# Changing a minibinder against phytanoyl-CoA dioxygenase

The target was phytanoyl-CoA dioxygenase (PhyH) from Parvularculaceae.

Target sequence: MTADQAEARAHYDAHGYAHLREVAPPAVARGLLGLISRDLTARPETLARTLKKPSVNTRPAYEFYGYHYAPVMGFHWGLTSRMCEVTGKRLIPTYAYFRVYQQGDVCIVHSDRPSCEHSLSMPLGYSDGRVWSFAIGRNWYDFEIASKMEAARDFGDEPFSELQLNPGDAVLYKGVNYRHGRLTPNPNRWSAHLFLHWVDSEGPYKEWAFDKQALPEVRDFPFPEPGAATG

Starting binder sequence: MRIDLSGMSDEEVLREARRRFEEAETEEEAKRLAGMFEGELIYRSKDFEEYQRLIIKLLKILVEVAEAKGFEALARFVRRMLDYMESQ

Backbone model:
Amino acid sequence: MTADQAEARAHYDAHGYAHLREVAPPAVARGLLGLISRDLTARPETLARTLKKPSVNTRPAYEFYGYHYAPVMGFHWGLTSRMCEVTGKRLIPTYAYFRVYQQGDVCIVHSDRPSCEHSLSMPLGYSDGRVWSFAIGRNWYDFEIASKMEAARDFGDEPFSELQLNPGDAVLYKGVNYRHGRLTPNPNRWSAHLFLHWVDSEGPYKEWAFDKQALPEVRDFPFPEPGAATG
Amino acid sequence: MRIDLSGMSDEEVLREARRRFEEAETEEEAKRLAGMFEGELIYRSKDFEEYQRLIIKLLKILVEVAEAKGFEALARFVRRMLDYMESQ
Repeated sequence: MTADQAEARAHYDAHGYAHLREVAPPAVARGLLGLISRDLTARPETLARTLKKPSVNTRPAYEFYGYHYAPVMGFHWGLTSRMCEVTGKRLIPTYAYFRVYQQGDVCIVHSDRPSCEHSLSMPLGYSDGRVWSFAIGRNWYDFEIASKMEAARDFGDEPFSELQLNPGDAVLYKGVNYRHGRLTPNPNRWSAHLFLHWVDSEGPYKEWAFDKQALPEVRDFPFPEPGAATG
Repeated sequence: MRIDLSGMSDEEVLREARRRFEEAETEEEAKRLAGMFEGELIYRSKDFEEYQRLIIKLLKILVEVAEAKGFEALARFVRRMLDYMESQ
């Protein structure tokens, strides 16, 4: 274990997050975004099906689960071993998610469901090259308490930290127990992010492995099949 | 679980992947191995073109072996990923 890995693990254990550099090479991260963009925009129907109403963000966003788009699931699987090294735990994937935020969007302060026990957020690209900071609270909350807290515009009196994440860098964080968000308006026309989630196989949420699903199968895909005739 | 891949060329990594994947006794072991080698290719690639070229080679190995072993869900997943990666 390198000194950098030991420092990351210590920070993760003490503060609930670790700022990781070059989890993927920036050019690989941008290229994954290029592939997603090609397939997401191949047909107007695909874009329409992936456009979702706001949840913890405040503007509609293009979103999909990794089990609907195999290259993202592959990235999720591929990064698992390295996240096991950072956490010192045997992690099992739960789900992956992709989101493109619009200009001016924010993510209000919130905590996550048990499938997100160990979470990675990686920007894949910023349209205007402007880093959009990630904010995470310094208070640890038990799940029963955190799950009853209302989402909020800011941290109130809770101290928090902010991270500047370049494409291919990531934050690994304990999103069930630490509130987090993106409090400043997205300065880009769009910002594209990958979210990867795991549970500890020996932890309290091991039952959420694969987000309580069997091995993923292809079902109602929002994307055209590879090689399908385009209209 | 970790396999020491340091110092291996890209072709040596792919040969090691085939060997390990052929030895896998369960679909879960094969899936874990697939993720480990896939991650190595993400990390070692200079850019997406290099990643894409290498991952296509790995996925072809994985789909061949998964189909031969009757790992149907894994084979379906890997084939779909391969199809996406190979399409223009």

All structures and outcomes were computed rather than measured, with each effect judged by comparing predicted interfaces.

## Candidate 1: E38R and S87A

In the starting binder, E38 on helix 2 lay at the edge of contact with target G74, W77 and G78, while S87 on helix 4 hydrogen-bonded to target R38. They became arginine and alanine, respectively.

Predicted binding was much weaker, and the starting design was retained. The new arginine packed against target G74 and hydrogen-bonded to its backbone, but A87 only grazed target G227 and no longer bonded to target R38. Binder K31, M81 and D83 also lost packing contacts. Either the missing hydroxyl or the long, charged arginine could have been responsible.

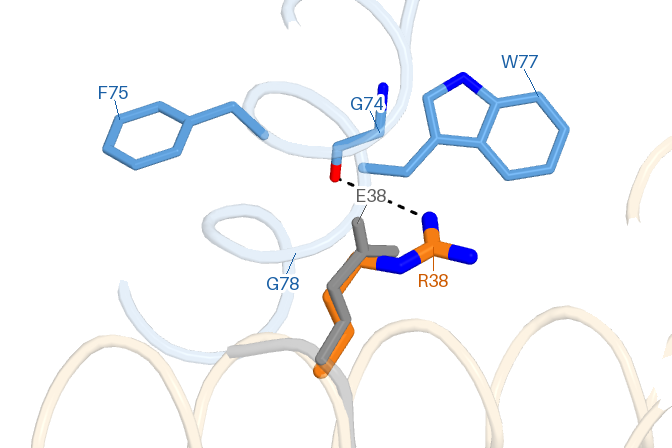
E38R beside target G74, F75, W77 and G78, with the old side chain in gray, the new one in orange and target residues in blue. In every panel, a dashed line is a polar contact in that particular model; the text goes by what most predictions agree on, which may be fewer bonds.

## Candidate 2: I42W and Q88E

Binder I42, on helix 2, rested against the hydrophobic target residues A24, F75 and L79. It became tryptophan, while the terminal Q88, in marginal contact with target R38, became glutamate.

The calculation strongly disfavored the pair, and neither change was kept. The binder could not be placed reliably, so its new contacts were unknown. A bulky indole may have overfilled a site suited to isoleucine, although Q88E could also have contributed.

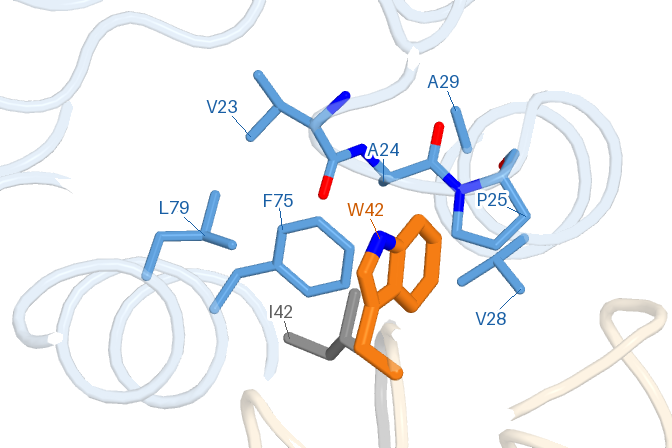
I42W laid onto the earlier design's pose, with target V23, A24, P25, V28, A29, F75 and L79.

## Candidate 3: E27R and F48Y

On binder helix 3, F48 packed against target V28, G31, L32 and L35. Its change to tyrosine was paired with a charge reversal at E27, a helix 2 residue with no consistent target contact.

Predicted binding was essentially unchanged, so the starting design stayed. Y48 covered the same target residues, and R27 still had no lasting partner. Elsewhere, some packing was gained and some lost. The shared aromatic ring probably did the work at position 48, with no evident benefit from the hydroxyl.

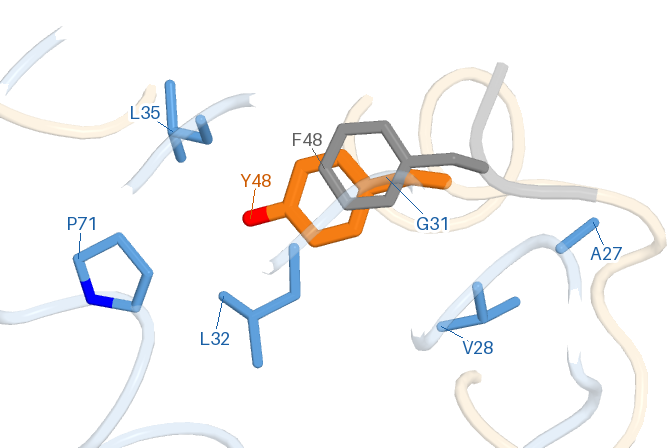
F48Y beside target A27, V28, G31, L32, L35 and P71.

## Candidate 4: E38K and K46I

Lysine replaced binder E38, which skimmed target G74, W77 and G78. Isoleucine replaced K46, a loop residue that just reached target A27.

Together, the changes were predicted to impair binding severely and were dropped. No dependable binding arrangement emerged. As with arginine, a long, positive side chain at position 38 may have suited this uncharged patch poorly, but its effect could not be separated from that of K46I.

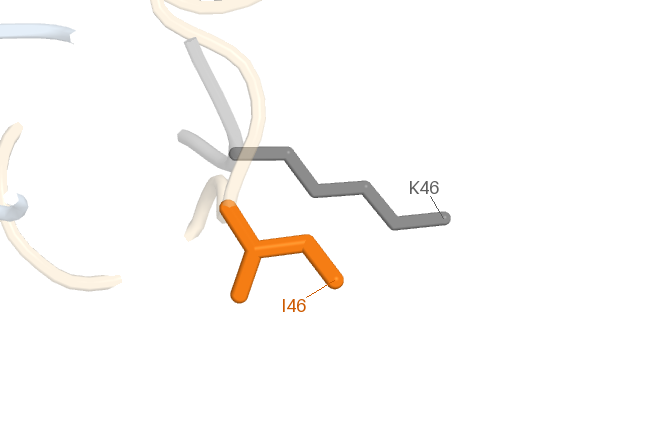
K46I laid onto the earlier design's pose, with no target residue close enough to be drawn.

## Candidate 5: S45V and Y84M

Binder Y84, on helix 4, lay against target D39, Y69, P71 and P226. It became methionine, and the loop residue S45, lightly touching target P25 and V28, became valine.

Predicted binding was greatly reduced, leaving the starting design in place. The candidate's position on the target was uncertain. Aromatic rings often pack well against prolines, so flexible methionine may have been a poor substitute, though the loop change could have mattered as much.

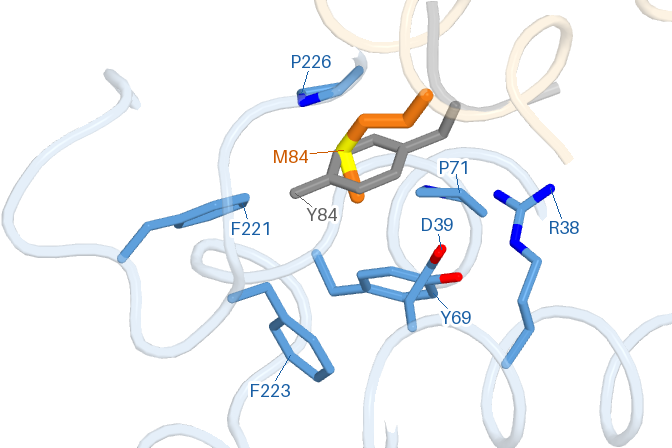
Y84M laid onto the earlier design's pose, with target R38, D39, Y69, P71, F221, F223 and P226.

## Candidate 6: G39L and Q88E

G39, on binder helix 2, made glancing contact with target G78. Its change to leucine was combined with Q88E at the binder's end, near target R38.

This candidate was heavily disfavored by the calculation and set aside. There was no trustworthy pose from which to read contacts. Glycines let helices approach closely, and leucine may have wedged these apart. Q88E had not been tested alone, so its share remained unknown.

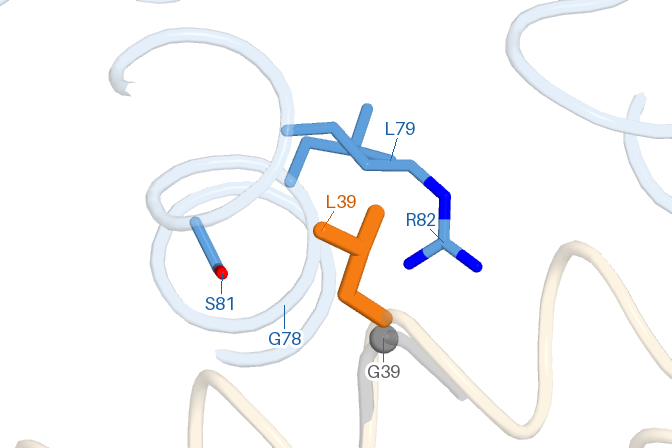
G39L laid onto the earlier design's pose, with target G78, L79, S81 and R82.

## Candidate 7: E38N and M81I

Binder E38, loosely facing target G74, W77 and G78, became asparagine. M81, which packed from helix 4 against target A70 and G74, became isoleucine.

The modelled interface improved greatly, and this became the best design so far, with both changes carried forward. N38 hydrogen-bonded to the backbone of target G74 and packed against G78. I81 met target W77, as did binder L59. Binder K31 exchanged its packing on W77 for a backbone hydrogen bond, while binder Y51 and L74 lost contacts.

A short, neutral amide plausibly fitted the exposed backbone around the target glycines, while branched isoleucine helped enclose the tryptophan. Arginine had also bonded to target G74 in candidate 1, so that bond alone did not ensure a gain. Neither change could be credited separately.

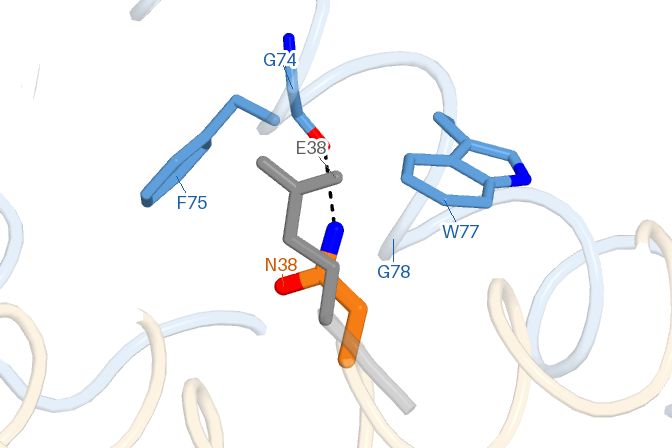
E38N beside target G74, F75, W77 and G78.

## Candidate 8: S87E

In the best design so far, S87 on helix 4 only brushed target P226 and G227. It was changed to glutamate.

Predicted binding was weaker, and serine stayed. E87 found no steady partner, and binder L59 lost its packing against target W77. Given the earlier result involving alanine, serine's small polar side chain may have suited this helix end, although the contacts offered no clear mechanism.

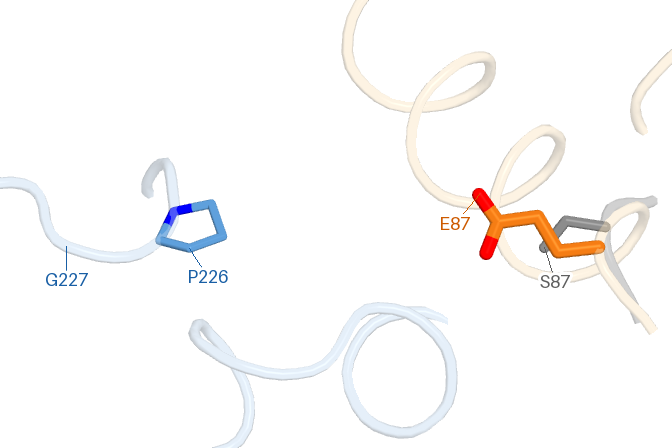
S87E beside target P226 and G227.

## Candidate 9: S45T and K46I

Threonine and isoleucine were introduced in the loop between binder helices 2 and 3. There, S45 had grazed target P25 and V28, and K46 had grazed target A27.

The modelled interface deteriorated sharply, and both changes were discarded. T45 and I46 kept the same faint contacts, while binder L62 no longer packed against target W77. Both new side chains branch next to the backbone and may have strained the loop, but the local contacts did not explain so large a loss.

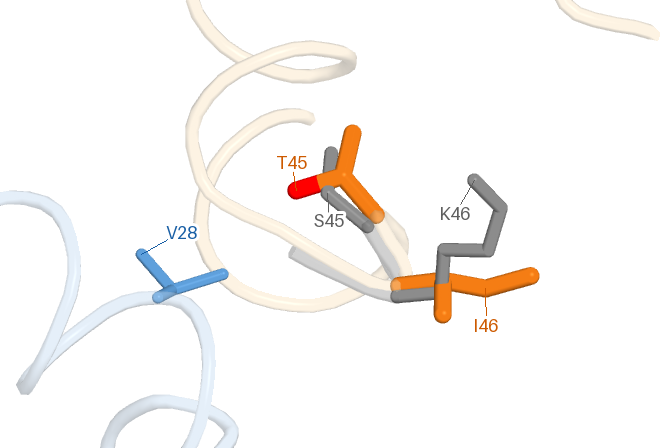
S45T and K46I beside target V28.

## Candidate 10: S45M

Here binder S45, on the fringe of target P25 and V28, was changed on its own to methionine.

Predicted binding was far weaker, so S45 was retained. M45 made the same slight contacts. Binder R80 gained a salt bridge to target E225, while binder L59 lost contact with target W77. Valine, threonine and methionine are all larger than serine, and all appeared in strongly disfavored candidates. This suggested that the loop needed a small residue, though only methionine was tested in isolation.

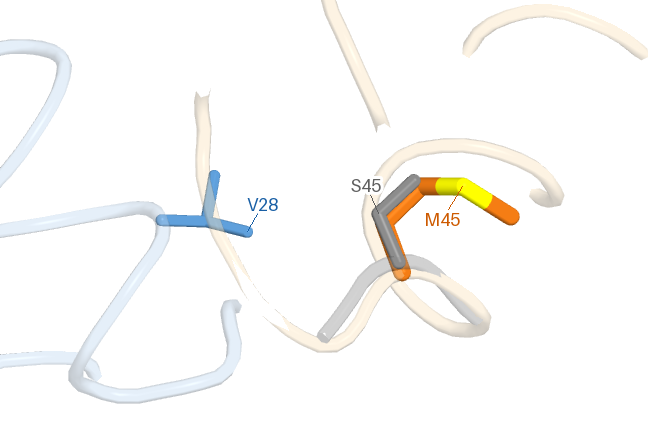
S45M beside target V28.

## Candidate 11: M85Y

Binder M85, on helix 4, packed against target P71. Tyrosine took its place.

The change was predicted to improve binding and joined E38N and M81I in the best design so far. Y85 still packed against target P71, while binder Q88 lost its packing on target L35. With no new partner gained, the likely explanation was a better fit to the existing one: a flat, rigid aromatic face against the proline ring.

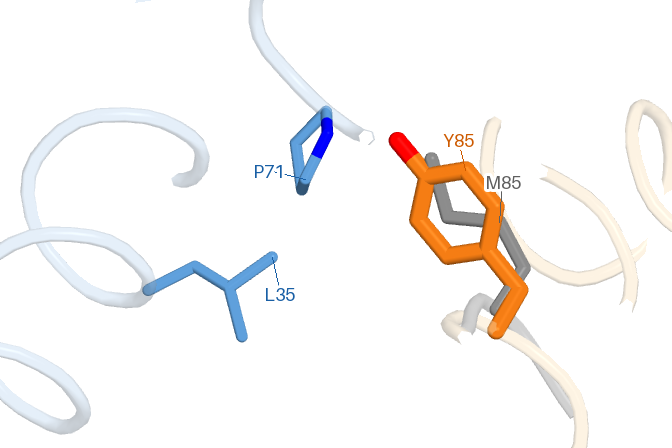
M85Y beside target L35 and P71.

## Candidate 12: E28R

E28, on binder helix 2, formed a salt bridge with target R90. Changing it to arginine reversed its charge.

The calculation showed no clear preference, and E28 stayed. The salt bridge gave way to positive charges lying close together, at no apparent cost. Water may have screened this pairing enough to make it unimportant.

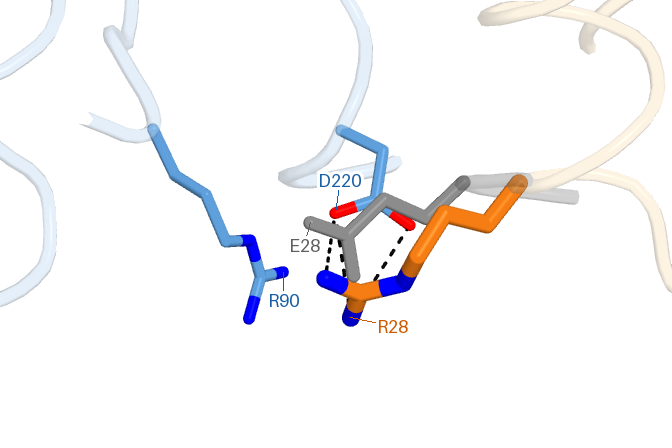
E28R beside target R90 and D220.

## Candidate 13: R32E and G35S

On binder helix 2, R32 packed against target R90 despite their like charges, and G35 lightly touched target W77 and G78. They became glutamate and serine.

Predicted binding stayed about the same, and the pair was not adopted. E32 formed a salt bridge with target R90. S35 hydrogen-bonded to the backbone of target W77 and S81 and packed against W77. Binder G39 and V78 also gained contacts, but M36 lost its packing on target S81, and R80 its hydrogen bond to the backbone of target Y67. Gains and losses may have balanced.

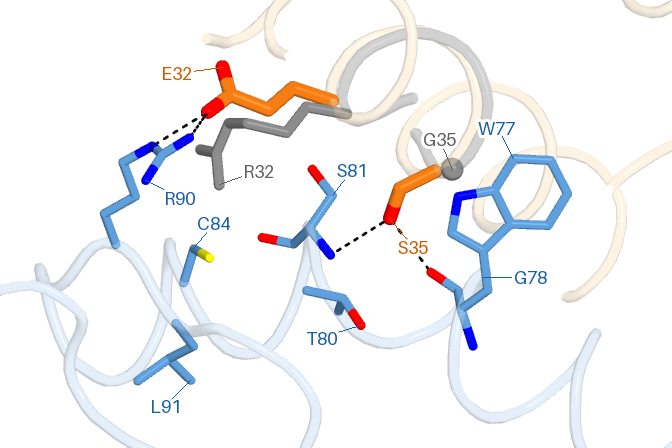
G35S and R32E beside target W77, G78, T80, S81, C84, R90 and L91.

## Candidate 14: R32E

This candidate changed only binder R32, the positive neighbor of target R90, to glutamate.

The modelled interface neither improved nor deteriorated appreciably, so R32 remained. E32 again made the salt bridge, with no other contacts changing. Together with E28R, this suggested that charge pairing with target R90 counted for little in either direction.

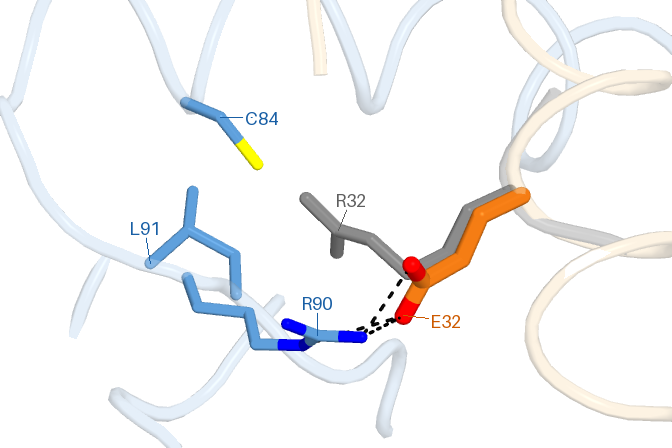
R32E beside target C84, R90 and L91.

## Candidate 15: G35S

Binder G35, just within reach of target W77 and G78, became serine with no accompanying change.

Predicted binding was effectively unchanged, and glycine was kept. S35 again packed on target W77 and bonded to the backbone of W77 and S81. Binder G39 gained a backbone hydrogen bond with target G78, and binder V78 packed on target W77. However, binder K31 lost its bond to W77, and M36 its packing on target S81. Serine seemed to fit, but only by trading contacts.

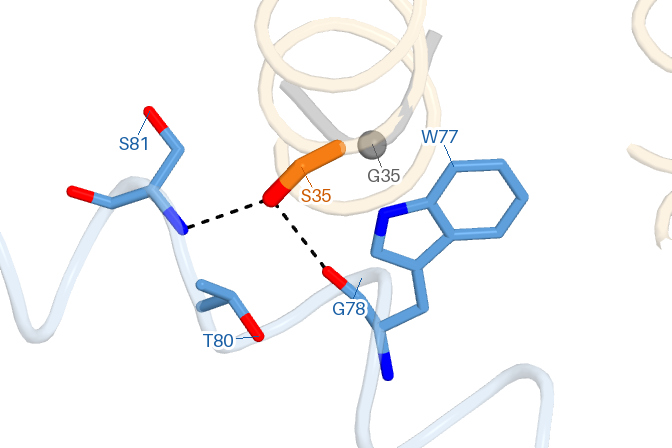
G35S beside target W77, G78, T80 and S81.

## The design with E38N, M81I and M85Y

Candidate 11 was the best overall, with much stronger predicted binding than the starting design and a confidently modelled interface.

Final binder sequence: MRIDLSGMSDEEVLREARRRFEEAETEEEAKRLAGMFNGELIYRSKDFEEYQRLIIKLLKILVEVAEAKGFEALARFVRRILDYYESQ

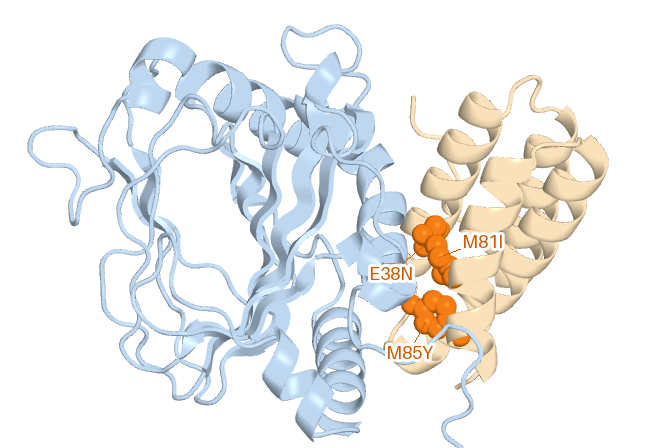
The whole final complex, with the target in pale blue, the binder in pale orange and the side chains from E38N, M81I and M85Y as orange spheres.

## What the predictions favored against this target

The predictions favored close packing around target G74, W77 and G78. Binder A34, L59, L62, F77 and I81 surrounded the tryptophan with hydrophobic side chains, while N38 bonded to the nearby backbone. The largest gain came from combining a short, neutral amide at binder position 38 with a branched hydrophobic residue at 81.

Aromatic residues suited the neighboring surfaces. Binder Y84 and Y85 both met target P71, and Y84 also hydrogen-bonded to target R38, D39 and Y69. At binder position 48, either phenylalanine or tyrosine covered target V28, G31, L32 and L35. Binder I42 and Y43 supplied the packing around target L79.

The calculation argued against replacing binder S45 with methionine or S87 with glutamate. Less certainly, because the changes came in pairs, it disfavored long positive residues at 38, added bulk at 39 or 42, loss of the ring at 84, K46I and Q88E. Matching charges with target R90 or adding hydrogen bonds from binder position 35 brought no predicted gain. The favored binder kept a small serine in its loop and fitted uncharged side chains closely to the target surface from P71 to G78.